# Designing a nanobody against a fimbrial protein

Target, a fimbrial protein from Enterobacteriaceae: MGQKVDLGKWASNYFTGTGFETTKTPFHIKVKDCPASVTTVAVLFDGARDQSDNSLLAINGGASGVAIKLYEHDRSTAVSLGKTSAKQTVTPGTSGGTGSADLEFYADYISTAATVTAGKADGTANFNMIYN

Starting nanobody, numbered sequentially along the chain: QVQLQESGGGLVQAGGSLRLSCAASGSITGDFMMTWYRQAPGKQREWVATMISGHLKIYASSVEGRFTLSRDNAKNTVYLQMNSLKPEDTAVYYCNLFEGDRDYWGQGTQVTVSS

Predicted starting complex, target first:
Amino acid sequence: MGQKVDLGKWASNYFTGTGFETTKTPFHIKVKDCPASVTTVAVLFDGARDQSDNSLLAINGGASGVAIKLYEHDRSTAVSLGKTSAKQTVTPGTSGGTGSADLEFYADYISTAATVTAGKADGTANFNMIYN
Amino acid sequence: QVQLQESGGGLVQAGGSLRLSCAASGSITGDFMMTWYRQAPGKQREWVATMISGHLKIYASSVEGRFTLSRDNAKNTVYLQMNSLKPEDTAVYYCNLFEGDRDYWGQGTQVTVSS
């Protein structure tokens, strides 16, 4: 079982200072039917920012001292909110077909204060797709 | 095996509201991702909104503030509440469940927004 904590199920004493992170949760965006002229795709993520660390996505629902952090597919490079993500290559379709991609990103909770208080820690983000 | 059934589509006037449902049959763990896509005639399929484990919701900028995801765990159902509908929201809406690197797709539900 390791030290896995899902989004929204964690004890406040799991966080023993600022900068502690939960287990990363993968998420996928399926791109389908890309025109043949499109060879890369990226995502611009944004949303309401945490007040103590403006690089992080704010949470709602009553918890304090925690925010959401997004990661690129390598699990270590932070997604820059408000800026285009790393480009990923579109896989060409079979002869004359459309292209596709499976974009993978990660999300976790990270503490922003020495003391984290319990509550719901729901997040909301927005995105725009960037085709090239 | 998991099967998905979308419902709740229909014809509505601009400015109106619809609630789409995506009901999953079969055993689903708590660690799933459910995504709504849509496709209008002659256009590529478009990512609309994603719910991750019920706690992180990610929306296309074009629908943020108008569309809201919610989840009923007892029914294994995710909802897309669509408010302030516009003619450009007209499309077939598909739900996708991603679990264990396996995709499951519904058959789609038509949403038509008249001006």

All structures and binding outcomes here were computed, and none was tested by experiment.

## CDR2 and CDR3 against the target's strands

The first mutant carried I58M+F98Y, and predicted binding improved. In CDR2, Ile58 had packed against target Phe27, Phe45 and Ala125. The longer, flexible Met58 kept Phe27 and Phe45 and reached Leu70 and Phe127 instead of Ala125. In CDR3, Phe98 had rested on target His28 and Lys30, whereas Tyr98 both packed against His28 and hydrogen-bonded to it. Binder Arg45 also gained a backbone hydrogen bond with target Lys32. Either edit could have driven the gain, and both were carried forward in the parent, the best design so far.

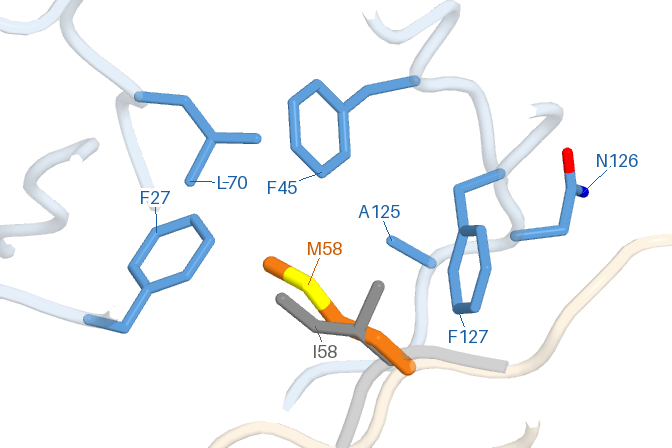
I58M near target Phe27, Phe45, Leu70 and Phe127, with the old side chain in gray, the new one in orange and target residues in blue. These views use one predicted model apiece and draw its polar contacts as dashes; only those that persist from model to model count as bonds in the text.

With K57Q+Y98R, the nanobody was predicted to bind far worse. In the parent, binder Lys57 paired its backbone with target Gly123 and Ala125, and Tyr98 held target His28. The mutant had no reliable binding pose. Arginine may have been repelled by nearby target Lys30, but the two edits could not be separated.

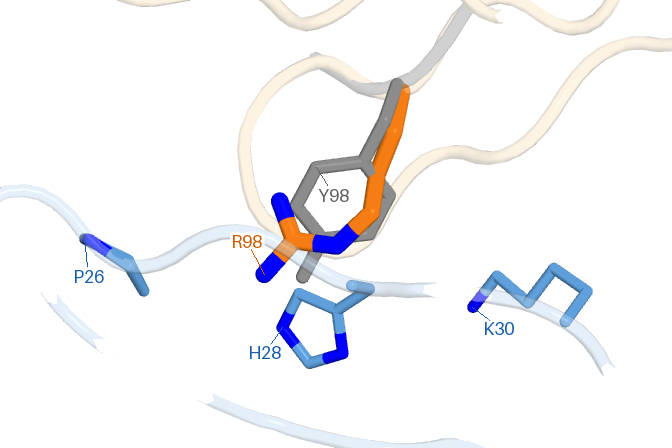
Y98R overlaid on the parent's pose, near target Pro26, His28 and Lys30.

## Side chains along the rim

The predicted effect of D31R on binding was neutral. Asp31, in CDR1, had no stable target contact in the parent, and Arg31 only grazed target Thr23. The charge reversal probably lay too far out to matter, and the parent was kept.

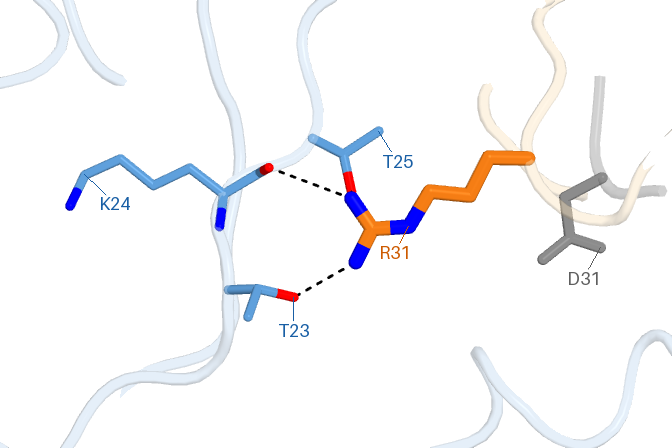
D31R beside target Thr23, Lys24 and Thr25.

The Y59R mutant performed like the parent in the predictions and did not replace it. Binder Tyr59 had packed against target Thr124, with its backbone hydrogen-bonded to Ala125 and Phe127. Arg59 lost the packing but kept the backbone bonds, while binder Ser61 took over from Glu64 in hydrogen-bonding to target Asn126. This suggested that the main chain mattered more here than the ring.

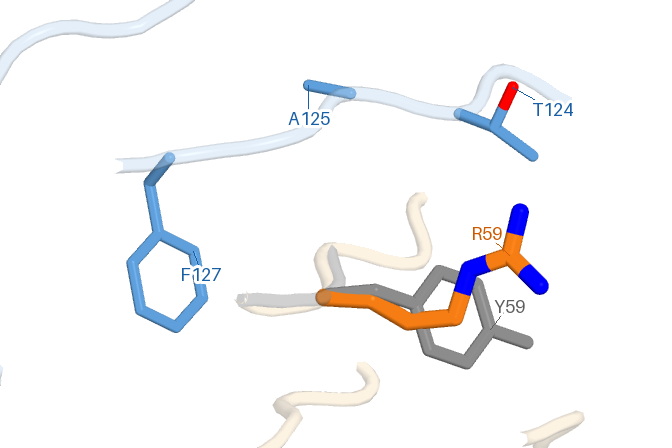
Y59R alongside target Thr124, Ala125 and Phe127.

## Target Lys30 and the CDR2 strand

Applied to the parent, D103Q disfavored predicted binding. Asp103, in CDR3, had formed a salt bridge with target Lys30. Uncharged Gln103 still touched the lysine but could not form that bridge, and binder Tyr98 lost its hydrogen bond to target His28. The acid probably supplied attraction and helped position CDR3.

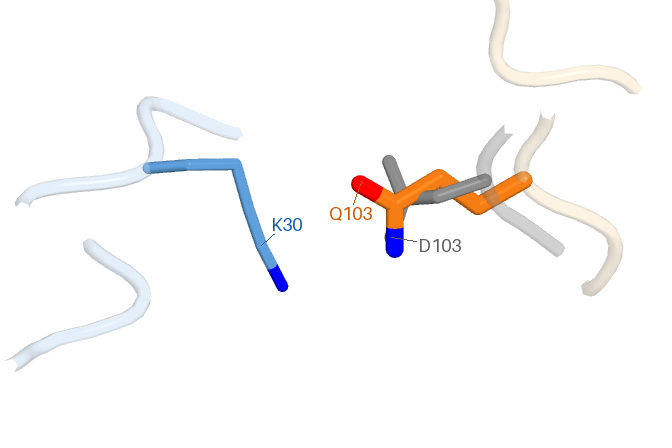
D103Q facing target Lys30.

Next came H55R+L56Y, and predicted binding worsened sharply. In the parent's CDR2, His55 touched target Asp6, hydrogen-bonded to Asp122 and paired its backbone with Gly123, while Leu56 packed against target Ile68 and Gly123. No dependable pose emerged for the mutant. Arginine might seem suited to the nearby acids, but either larger side chain could have crowded the end of the strand.

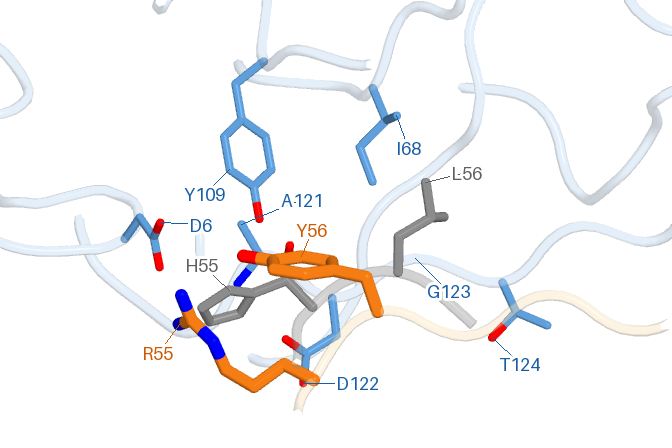
H55R+L56Y overlaid on the parent's pose, near target Asp6, Ile68, Asp122 and Gly123.

The nanobody carrying Y59G+D103E was also expected to bind far worse. Binder Gly59 kept the backbone bonds but lost the packing on target Thr124, and Glu103 kept the salt bridge with target Lys30 but no longer packed against it. Binder Tyr98 shifted its hydrogen bond from target His28 to Lys30, and binder Glu64 lost its bond to target Asn126. Glycine may have loosened the strand, or the longer acid may have displaced CDR3. Keeping the salt bridge was not enough.

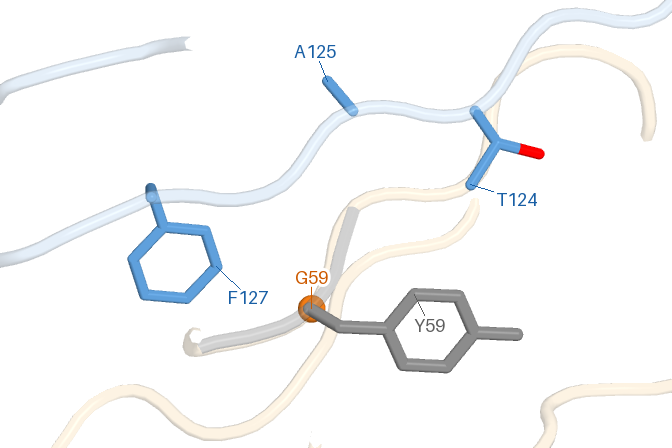
Y59G alongside target Thr124, Ala125 and Phe127.

The computed effect of D103P was severely detrimental. Binder Asp103 had packed and paired charges with target Lys30, whereas the proline mutant could not be placed with confidence. Proline removes the charge and also restricts the backbone, which may explain why it fared worse than glutamine.

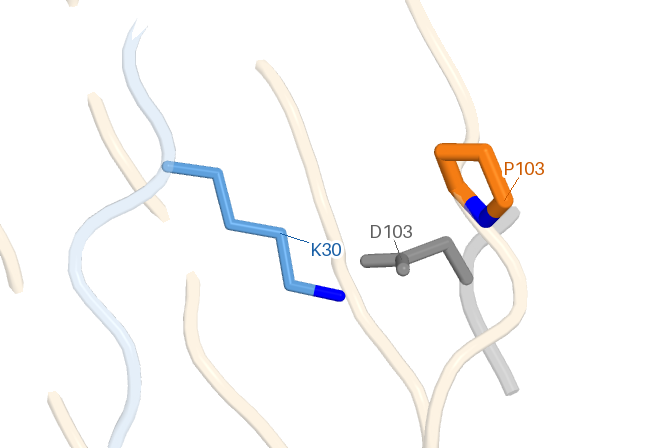
D103P near target Lys30.

In the predictions, the K57D mutant fell far below the parent and had no convincing pose. Binder Lys57 had bonded to target Gly123 and Ala125 through its backbone, so its contacts did not explain the loss. Aspartate generally suits strands poorly, and its charge may have been unwelcome near target Asp122.

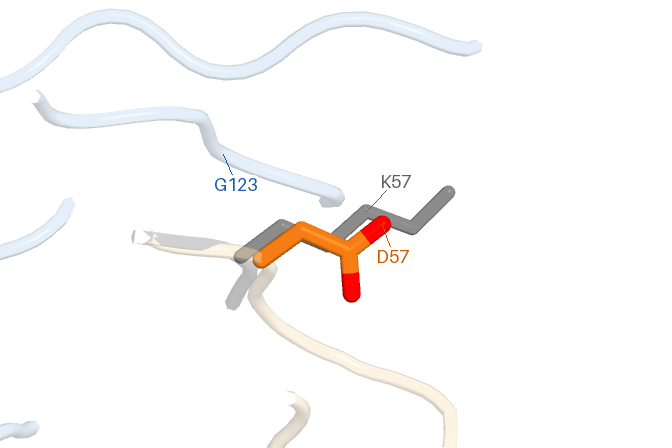
K57D overlaid on the parent's pose, near target Gly123.

## The surface around target Phe27 and His28

Introducing M33A favored predicted binding. Met33, in CDR1, had packed against target Phe27 and His28, while Ala33 touched only Phe27. Binder Asp31 and Ile52 now packed against target Thr25, and binder Arg45 against target Lys30, although binder Met58 lost target Leu70. Removing bulk apparently let neighboring residues settle closer to the target. This mutant became the parent.

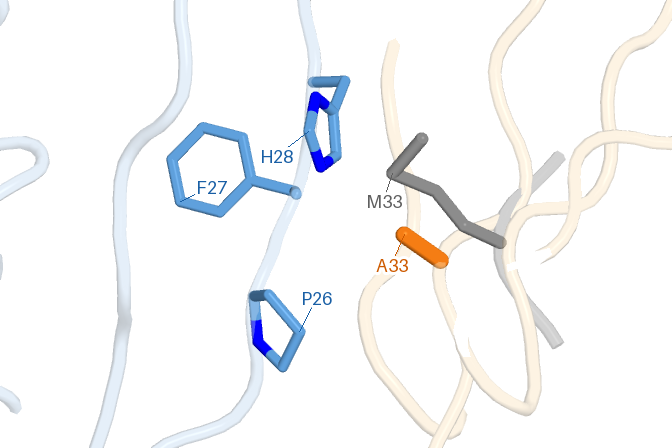
M33A facing target Pro26, Phe27 and His28.

The next mutant carried G54R+Y98L, and modelled binding worsened. Gly54, in CDR2, had only brushed target Asp122, and Arg54 merely skimmed Asp6 and Asp122, forming no salt bridge. Binder Leu98 still packed against target His28 but lacked the tyrosine's hydrogen bond and its contact with Pro26. Binder Met58 regained target Leu70, but binder Asp31, Ala33 and Arg45 lost packing contacts. Losing the tyrosine was a plausible cause, though replacing the glycine could also have strained CDR2.

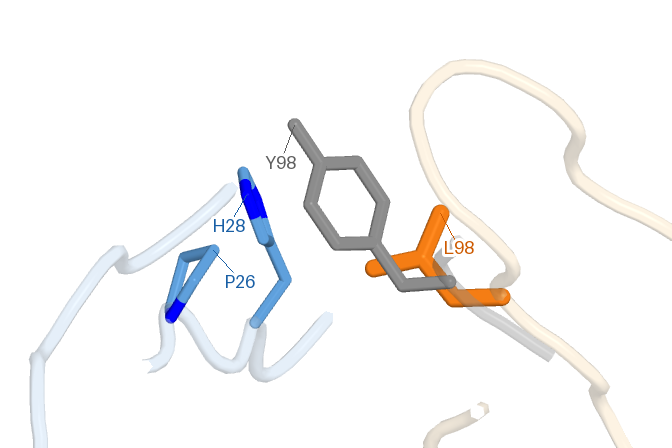
Y98L beside target Pro26 and His28.

With Y59K+Y98V, the nanobody was again predicted to bind worse. Binder Lys59 kept the backbone bonds and lost target Thr124, while the short Val98 scarcely reached target His28 and Lys30. At target Asn126, binder Ser61 gained a hydrogen bond and Glu64 lost its packing. Since the similar Y59R had been tolerated, Y98V was the likelier cause, although it was not tested alone.

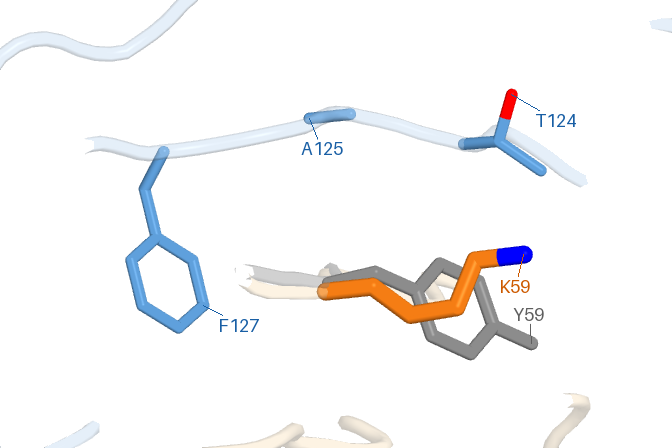
Y59K alongside target Thr124, Ala125 and Phe127.

The effect of I52Y+D103N on predicted binding was strongly detrimental. Ile52, in CDR2, had packed against target Thr25 and Phe27, and binder Asp103 had formed the salt bridge with target Lys30. The mutant yielded no trustworthy pose. Asparagine removed the charge, as glutamine had, and the tyrosine may also have been too large for its site.

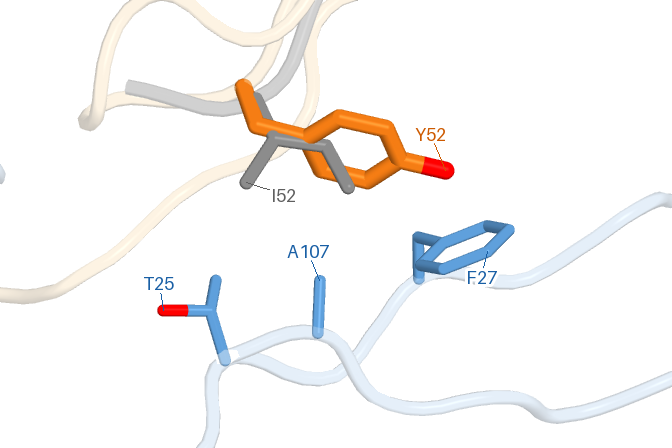
I52Y overlaid on the parent's pose, near target Thr25, Phe27 and Ala107.

## The hydrophobic patch and the tip of CDR2

The M58L mutant roughly matched the parent in predicted binding and was not adopted. Binder Met58 had packed against target Phe27, Phe45, Ala125 and Phe127, and Leu58 retained all but Phe45. Either nonpolar side chain seemed to cover this patch adequately.

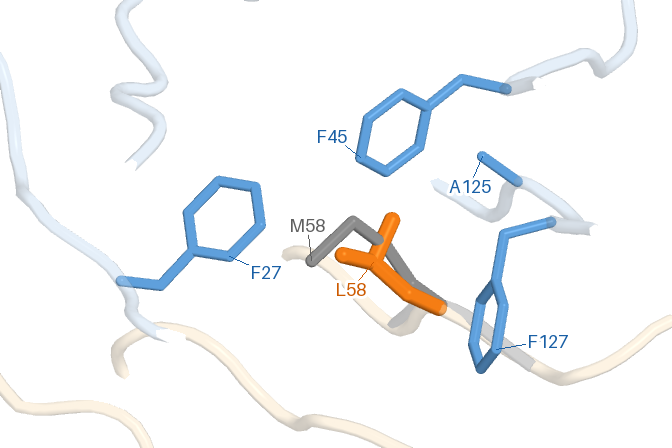
M58L among target Phe27, Phe45, Ala125 and Phe127.

Applied to the parent, H55Y was neutral for predicted binding and was not carried forward. Binder His55 had hydrogen-bonded to target Asp122 and the backbone of Asp6, and packed against Asp6 and Leu7. Tyr55 gave these up and packed against target Ile68 and Tyr109, keeping the backbone bond with Gly123. The new packing apparently offset the lost contacts.

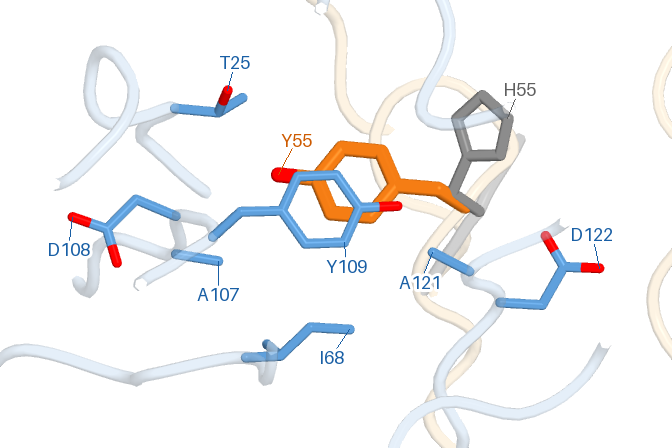
H55Y near target Ile68, Tyr109 and Asp122.

## The whole interface

The best design carried M33A+I58M+F98Y, and it was predicted to bind better than the start, with a confidently modelled interface.

Its sequence: QVQLQESGGGLVQAGGSLRLSCAASGSITGDFAMTWYRQAPGKQREWVATMISGHLKMYASSVEGRFTLSRDNAKNTVYLQMNSLKPEDTAVYYCNLYEGDRDYWGQGTQVTVSS

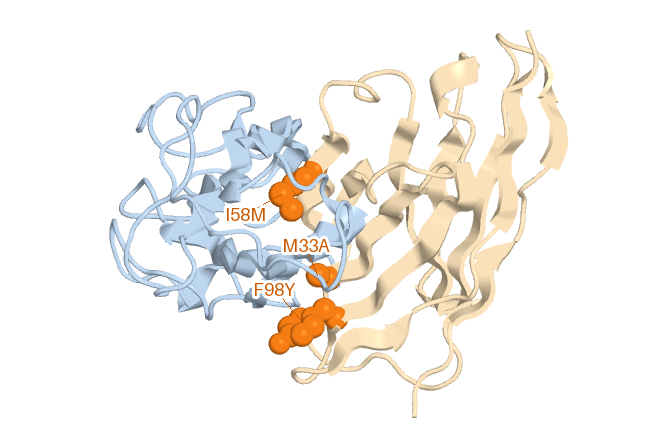
The final complex, with the target in pale blue, the binder in pale orange and the side chains that differ from the start as orange spheres.

The predictions favored a binder that paired its backbone with the target's Gly123 to Phe127 strand, through binder positions 55, 57, 59 and 61. Position 55 accepted histidine or tyrosine and position 59 tyrosine or arginine, while lysine remained the safest choice at 57. The target's hydrophobic patch around Phe27, Phe45 and Phe127 suited methionine or leucine at binder position 58. Binder Trp47, Ile52 and Leu56 supplied further nonpolar packing, and framework Tyr37 and Arg45 hydrogen-bonded to the target backbone around Lys30, though none was edited alone.

The predictions also favored a small side chain at binder position 33 and aspartate at 103 opposite target Lys30. The best designs had tyrosine at 98 against target His28. The clearest edits to avoid were aspartate at 57 and glutamine or proline at 103. Glycine at 59, glutamate or asparagine at 103, glutamine at 57, nonaromatic residues at 98, arginine at 54 or 55, and tyrosine at 52 or 56 also warranted caution, although each was tried only alongside another edit.